User: The target is endoribonuclease YbeY from the Parcubacteria group: MSIEIVDLTKSRIDKKYFQKSGEIVLRKLKAVAENEVSLVFIGDARMRALNKKYRGIDKTTDVLSFFYGGDGPRDILGEIVISVPRARKQAKEQSYPLRRELLALFLHGILHLVGYEDETERGYKKMVEKQEEILRSLNF

The starting binder is an antibody Fv: VH: QVQLQESGPGLVKPSETLSLTCTVSGFSISKYALHWVRQAPGKGLEWLGVIHLNGEADYNTPFTSRLTISVDTSKNQFSLKLSSVTAADTAVYYCAREDNFSLDHWGQGTLVTVSS VL: EIVLTQSPDFQSVTPKEKVTITCRASQSVIRHLHWYQQKPDQSPKLLIKHATALESGIPSRFSGSGSGTDFTLTINSLEAEDAATYYCQQQQFTDVTFGQGTKLEIK

Folding the sequences together gives this model.
């Protein structure tokens, strides 16, 4: 299991922290150990373009998840794209460290990749409960 | 089964408007970004533009003044109009569906010849 | 604009040979690099998505590698039916570009 991390921002993101945290999360979710996950940090302009293309909404957002599942020899589960400026704003509003907010968004993306959904009220509640459970186990 | 099929006139006179329609089946047209790509005889692939889920389009820069891409979700169709054509616009025109940054399904293509 | 440069432009190959085609991006495309096969008089067909993932129904002799700017398509034991033109394609966000193509012919 591996997490490939790319930072396209000027932020000084601790990639090793997110790589280790993501591996722990995927193991706790009993995801296939051979799976790879891509995590990309971007700015709001690029996020707005992606959100317009894939959700039809011409506004920025905090996180998008892309499921890459296939039946070839490849083992990548998907890609999670996070807006650092948006996460920074949300962290400030909730009085959290940026690292905690980025991890929460990353975990939210991973939950989508492993089959959680947030389109229904019941699904949203299950996702939030699982997210909080995992964040507590990582001392957040 | 996912299918895309181009249709339209195969011959267009210079200075007129090239108009093509792509009819899709096996998926909801409103849930995927949809592309037009062309290939001049003996040449490589050239991206023309995309129509997004919200019905707005983005175009490759050389075509921004001449190209319109639109969608009719009730007919499962999206279309291309290229104005003021010249012989340089002679090509096979493909429509294609995008899934997560790749073009996973393509139409069979339709040759459009621009000739005086 | 992100330019994709393929190498070689053309290669004459022998069946069972291992064939390698490269694609270099003028700036990083992360893993948003995809490979297509186009046989004569046919539409392009997606082979490999996200640099390394084999599309459903594609033979396992095809593989992809790389990330960032340097990418490789490998055909590990060429078959006669693999004579085609191969294109790399990027789409990091909304702009799409294709490489110029690599034509493989059977010797």
């Amino acid at each position: 299991m591996s997490i490939e991390i790319v930072d396209l921002t000027k932020s000084r993101i601790d990639k090793k922290y997110f790589q280790k945290s993501g591996e722990i999360v995927l193991r706790k979710l009993k995801a296939v150990a051979e799976n790879e996950v891509s995590l990309v940090f971007i700015g709001d302009a690029r996020m707005r373009a992606l959100n317009k293309k894939y959700r039809g909404i011409d506004k920025t957002t905090d996180v998008l998840s892309f499921f890459y599942g296939g039946d070839g020899p490849r083992d990548i589960l998907g890609e999670i794209v996070i807006s650092v400026p948006r996460a920074r704003k949300q962290a400030k509003e909730q009085s959290y460290p940026l690292r905690r907010e980025l991890l929460a968004l990353f975990l939210h993306g991973i939950l989508h990749l492993v089959g959680y959904e947030d389109e229904t009220e019941r699904g949203y509640k299950k996702m939030v409960e699982k997210q909080e459970e995992i964040l507590r186990s990582l001392n957040f | 089964q996912v299918q895309l099929q181009e249709s339209g006139p195969g011959l267009v006179k210079p200075s007129e408007t090239l108009s093509l329609t792509c009819t899709v089946s096996g998926f909801s047209i409103s849930k995927y970004a949809l592309h037009w790509v062309r290939q001049a005889p003996g040449k490589g692939l050239e991206w023309l533009g995309v129509i997004h889920l919200n019905g707005e389009a983005d175009y490759n820069t050389p075509f921004t003044s001449r190209l319109t891409i639109s969608v009719d979700t009730s007919k499962n169709q999206f279309s291309l109009k290229l104005s003021s054509v010249t012989a340089a616009d002679t090509a096979v025109y493909y429509c294609a569906r995008e899934d997560n940054f790749s073009l996973d399904h393509w139409g069979q293509g339709t040759l459009v010849t621009v000739s005086s | 604009e992100i330019v994709l440069t393929q190498s070689p432009d053309f290669q004459s190959v022998t069946p069972k040979e291992k064939v390698t085609i490269t694609c270099r991006a003028s700036q990083s495309v992360i893993r948003h690099l995809h490979w297509y096969q186009q046989k004569p008089d046919q539409s392009p067909k997606l082979l490999i998505k996200h640099a390394t993932a084999l599309e459903s129904g594609i033979p396992s002799r095809f593989s992809g590698s790389g990330s960032g700017t340097d990418f490789t398509l490998t055909i590990n034991s060429l078959e006669a039916e693999d004579a085609a033109t191969y294109y790399c394609q990027q789409q990091q966000f909304t702009d799409v570009t294709f490489g110029q193509g690599t034509k493989l012919e059977i010797k």

Where do they meet?

Model: The heavy chain mainly covers the target helix bearing L50, K52, K53 and Y54, while the light chain reaches across target strands carrying E4, V6, E36, V40 and E79. Structures and outcomes alike are computed predictions, not measurements. Binder residues are marked heavy or light and numbered sequentially along each chain.

User: Light Q92, in CDR-L3, grazes target L8, R46 and L50. Judge the light Q92F candidate: does binding drop?

Model: No, predicted binding climbs sharply, making this the current lead. The ring only brushes target L8, V40, L50 and E79, while heavy E98 stops packing against target K53 and light I30 leaves target L8. An aromatic may suit this partly hydrophobic patch, but such faint contacts don't explain the size of the gain.

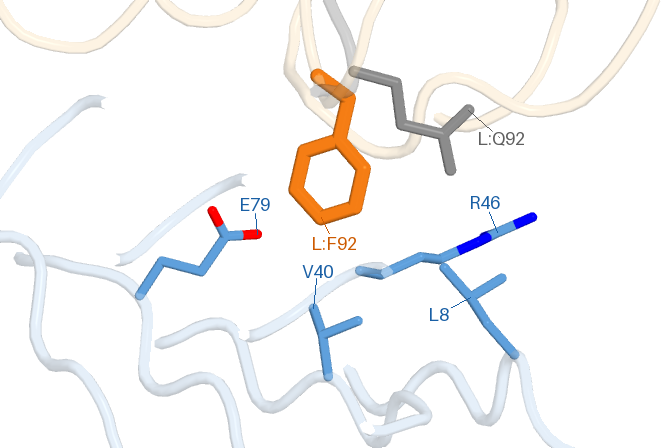
Light Q92F, with the old side chain gray, the new one orange, and target L8, V40, R46 and E79 blue. Throughout, dashed lines are the polar contacts of just the one model drawn; the discussion ignores those that don't recur across predictions.

User: Next door, light F93 rests against target L8, I42, R46 and L50. True or false: light F93M would boost affinity.

Model: False; predicted affinity goes down, so light F93 stays. Methionine keeps only target L50, suggesting that a flexible chain covers this surface less well than a broad ring.

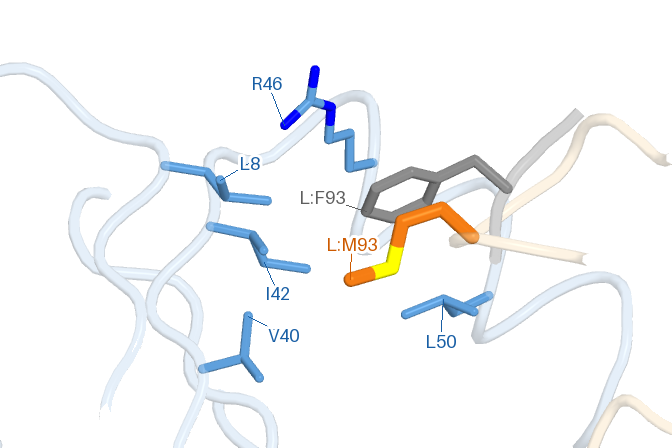
Light F93M with target L8, V40, I42, R46 and L50.

User: If the current lead acquires light F93L, replacing that same ring, which way would binding move?

Model: Downward, by prediction. Leucine retains target R46 and L50 but misses L8 and I42, so hydrophobicity alone seems insufficient.

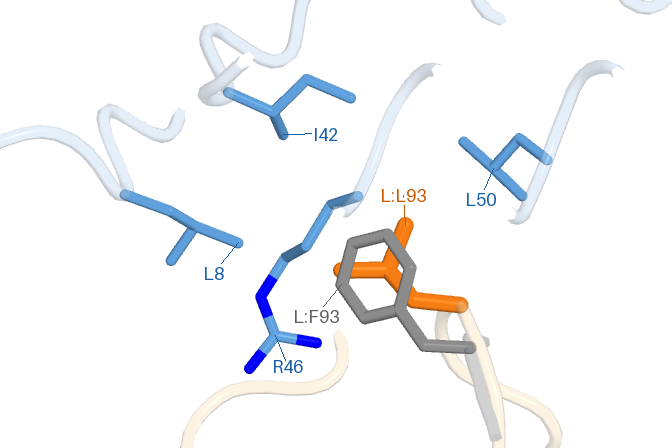
Light F93L with target L8, I42, R46 and L50.

User: Heavy H52 in CDR-H2 touches target K53, and light H50 in CDR-L2 touches target Y68. Judge heavy H52E/light H50L: does binding drop?

Model: Yes, predicted binding drops steeply, and neither edit is kept. The binder cannot be placed reliably, leaving no new contacts to interpret. Either edit, or both, could be responsible.

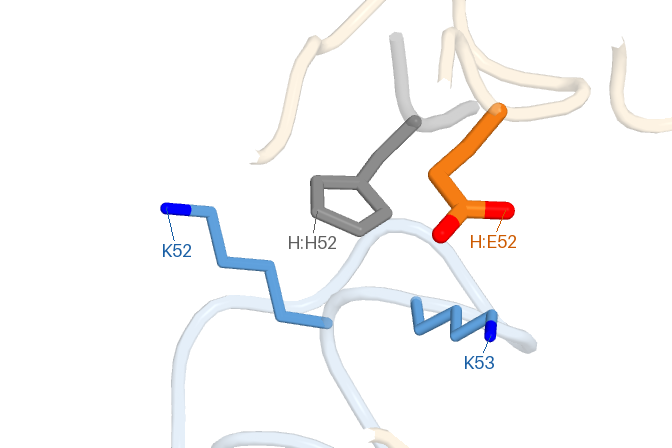
Heavy H52E with target K52 and K53.

User: Heavy A33, in CDR-H1, sits against target K53. True or false: heavy A33L would raise affinity.

Model: True, modelled affinity goes up, and heavy A33L joins light Q92F in the current lead. Leucine reaches both target K53 and Y54, and heavy N100 gains target F66. The added packing plausibly outweighs losing the salt bridge from heavy E98 to target K53 and the backbone hydrogen bond from heavy F101 to target Y54. Heavy E56 also no longer lies near the like-charged target D58, which may help.

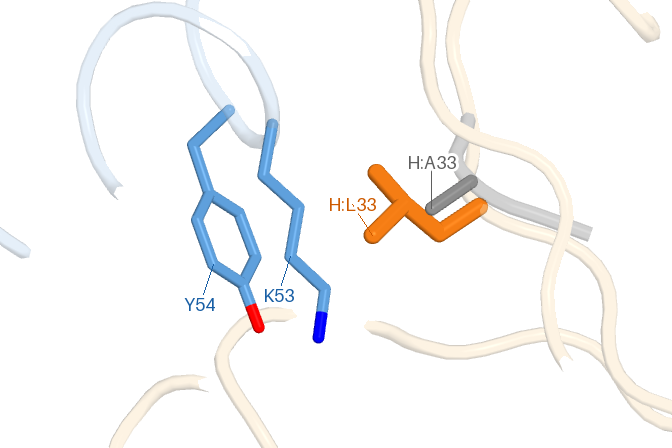
Heavy A33L with target K53 and Y54.

User: Light F93 now lies against target V40 and L50, with a backbone hydrogen bond to target K53. Supposing the current lead takes light F93E, where does binding go?

Model: Downward, the prediction says. Glutamate merely skims target R46, although light F92 gains a backbone hydrogen bond to that arginine. Losing the ring's hydrophobic cover probably costs more than this returns.

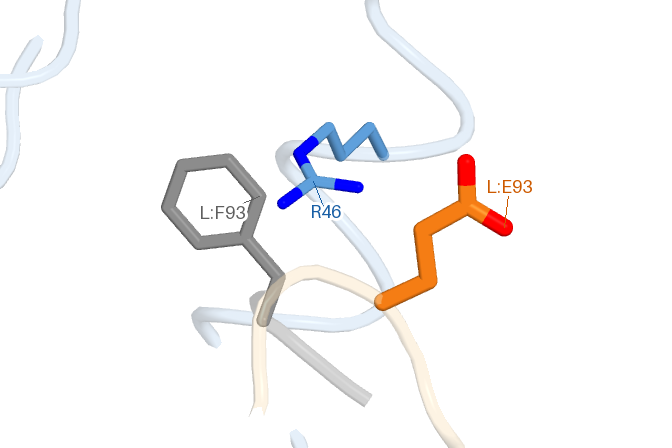
Light F93E near target R46, with the old binder laid onto the new pose.

User: Light H32, in CDR-L1, hydrogen-bonds to target E79. Judge light H32T: does binding fall?

Model: Yes, computed binding falls a long way. Threonine hardly reaches target E79 and is probably too short to keep the bond. Heavy N100 also loses its packing against target F66, as does light R31 against target E4.

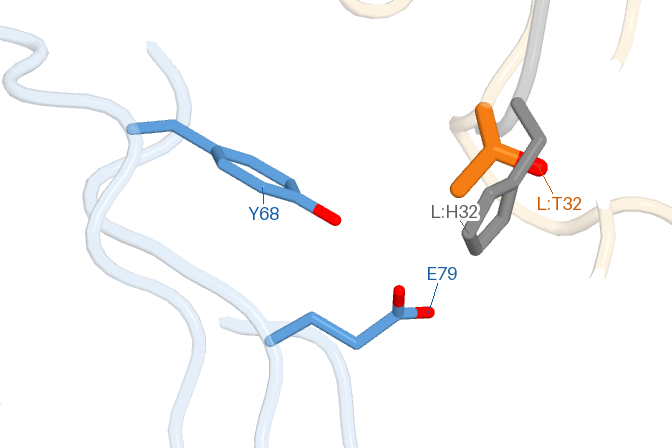
Light H32T with target Y68 and E79.

User: Heavy E98, in CDR-H3, leans on target Y54 and hydrogen-bonds to it. True or false: heavy E98D would improve affinity.

Model: False; expected affinity declines. Aspartate keeps the charge but is one carbon shorter, apparently too short to hold target Y54. Light Q91 gains a hydrogen bond to that tyrosine and light F93 regains target L8 and I42, without making up the loss.

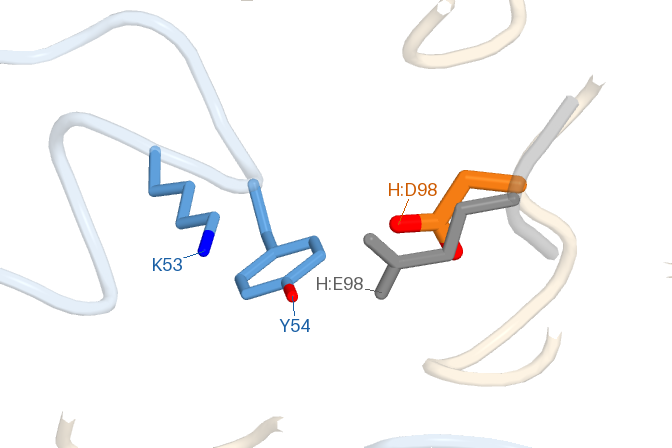
Heavy E98D with target K53 and Y54.

User: Heavy N54, in CDR-H2, contacts G56 in a target loop. If the current lead acquires heavy N54H, which way does binding move?

Model: Probably nowhere; it stays about flat in the prediction, and the edit is left out. Histidine keeps target G56 and adds K52, while light F92 loses target L8. An extra contact need not bring a net benefit.

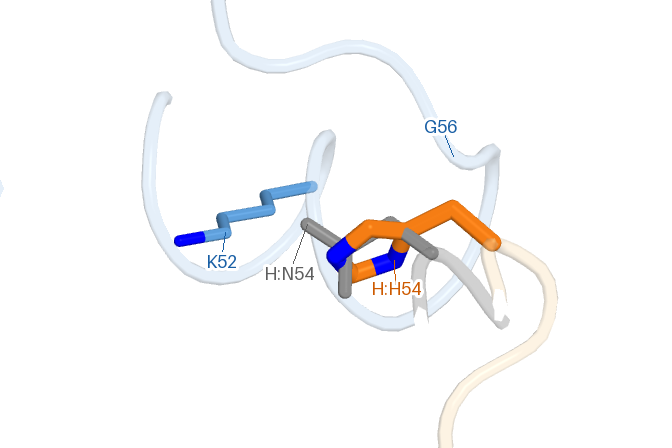
Heavy N54H with target K52 and G56.

User: Light T52, in CDR-L2, just brushes target R74. Judge light T52V: does binding drop?

Model: No, predicted binding holds roughly steady, and the current lead is unchanged. Valine settles against target I76, light F92 trades target L8 for L50, and light F93 picks up target L8. These small shifts seem to balance out.

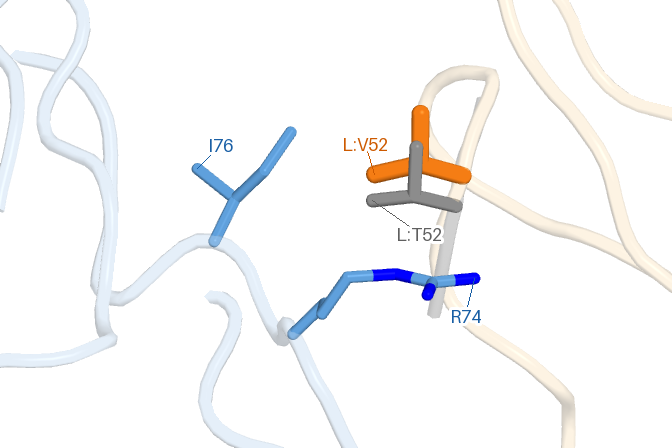
Light T52V with target R74 and I76.

User: True or false: heavy E98S, replacing the glutamate bonded to target Y54, would boost affinity.

Model: False; modelled affinity plunges. No dependable arrangement of the complex emerges, so serine's contacts are unknown. Together with the aspartate result, this suggests that glutamate's reach matters, and perhaps its carboxylate too.

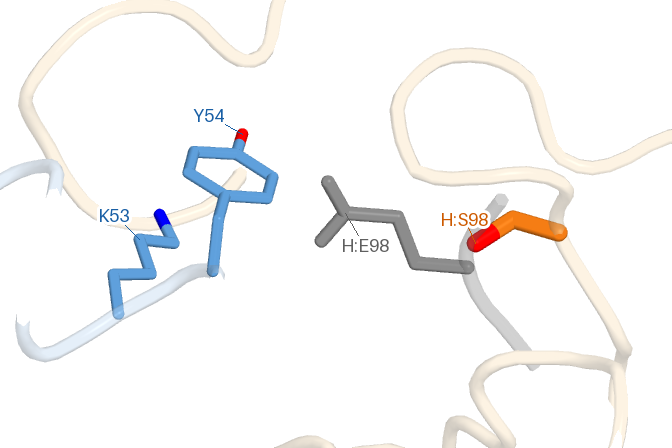
Heavy E98S with target K53 and Y54.

User: Imagine light F93D in the current lead, removing the ring from target V40 and L50. Which direction does binding take?

Model: Downward, as computed. Aspartate forms a salt bridge with target R46, and light F92 adds a backbone hydrogen bond to the same residue. Even paired charges appear to be a poor exchange for aromatic packing here.

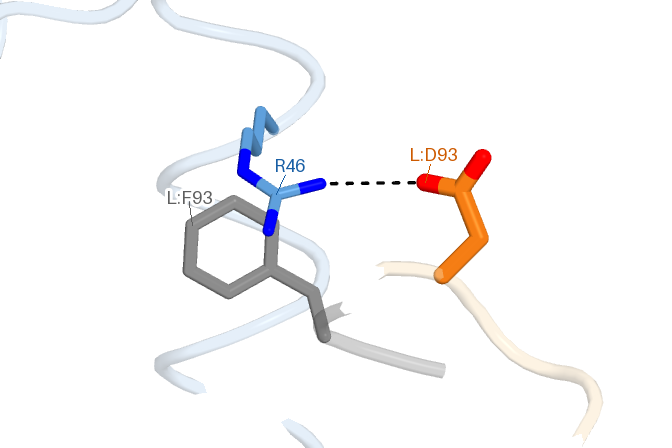
Light F93D near target R46, with the old binder laid onto the new pose.

User: Light F92 currently rests on target L8. Judge light F92K: does binding weaken?

Model: Yes, it is predicted to weaken. Lysine makes only glancing contact with target L8, though light Q91 gains a hydrogen bond to target Y54. A flexible, charged chain probably fills this spot less well than a ring.

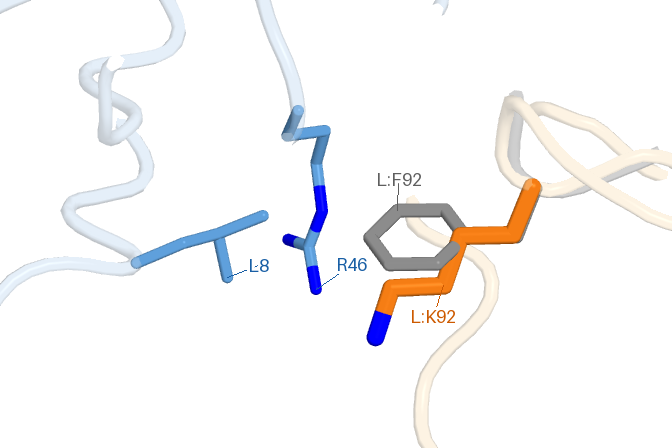
Light F92K with target L8 and R46.

User: Light A53, in CDR-L2, has no consistent target contact, and light F92 still touches target L8. True or false: light A53I/F92Y would boost affinity.

Model: True, predicted affinity rises, and this candidate becomes the current lead. Isoleucine nestles against target Y68, G70 and D75, while tyrosine meets target E79 and hydrogen-bonds to it. Light R31 gains a hydrogen bond to the target R74 backbone but stops packing against target E4. Light T52 bonds to target D75, and light F93 regains target L8. Both the larger hydrophobic side chain and the added hydroxyl may help, but neither edit appears alone, so the credit cannot be divided.

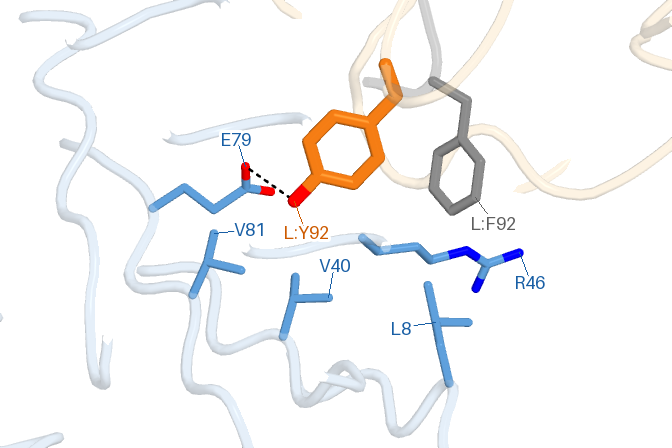
Light F92Y with target L8, V40, R46, E79 and V81.

User: Which candidate ranks highest overall?

Model: The one carrying heavy A33L and light A53I/Q92Y relative to the start. It is predicted to bind far better than the starting Fv, with a confidently modelled interface.

Its sequence is: VH: QVQLQESGPGLVKPSETLSLTCTVSGFSISKYLLHWVRQAPGKGLEWLGVIHLNGEADYNTPFTSRLTISVDTSKNQFSLKLSSVTAADTAVYYCAREDNFSLDHWGQGTLVTVSS VL: EIVLTQSPDFQSVTPKEKVTITCRASQSVIRHLHWYQQKPDQSPKLLIKHATILESGIPSRFSGSGSGTDFTLTINSLEAEDAATYYCQQQYFTDVTFGQGTKLEIK

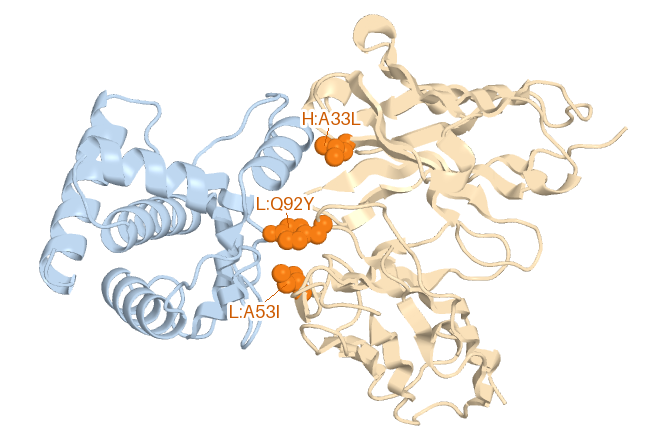
The whole final complex, with the target pale blue, the binder pale orange, and side chains that differ from the start as orange spheres.

User: What does this target want from a binder?

Model: Around target K53 and Y54, the predictions favor leucine's hydrophobic bulk at heavy 33 and a full-length glutamate at heavy 98. Heavy F101 also covers target L50, Y54, F66 and Y68, while salt bridges join heavy E56 to target K52 and light R31 to target E4 and E36, though no edit tests those positions.

On the light chain, they favor phenylalanine at 93 over target L8, I42, R46 and L50, an aromatic at 92, and histidine at 32 bonding to target E79. Light Y92 and I53 are favored as a pair. Heavy 54 tolerates histidine and light 52 tolerates valine, with no clear gain.

The predictions argue against shortening heavy E98 or light H32, putting lysine at light 92, exchanging light F93 for aliphatic or acidic side chains, and combining heavy H52E with light H50L.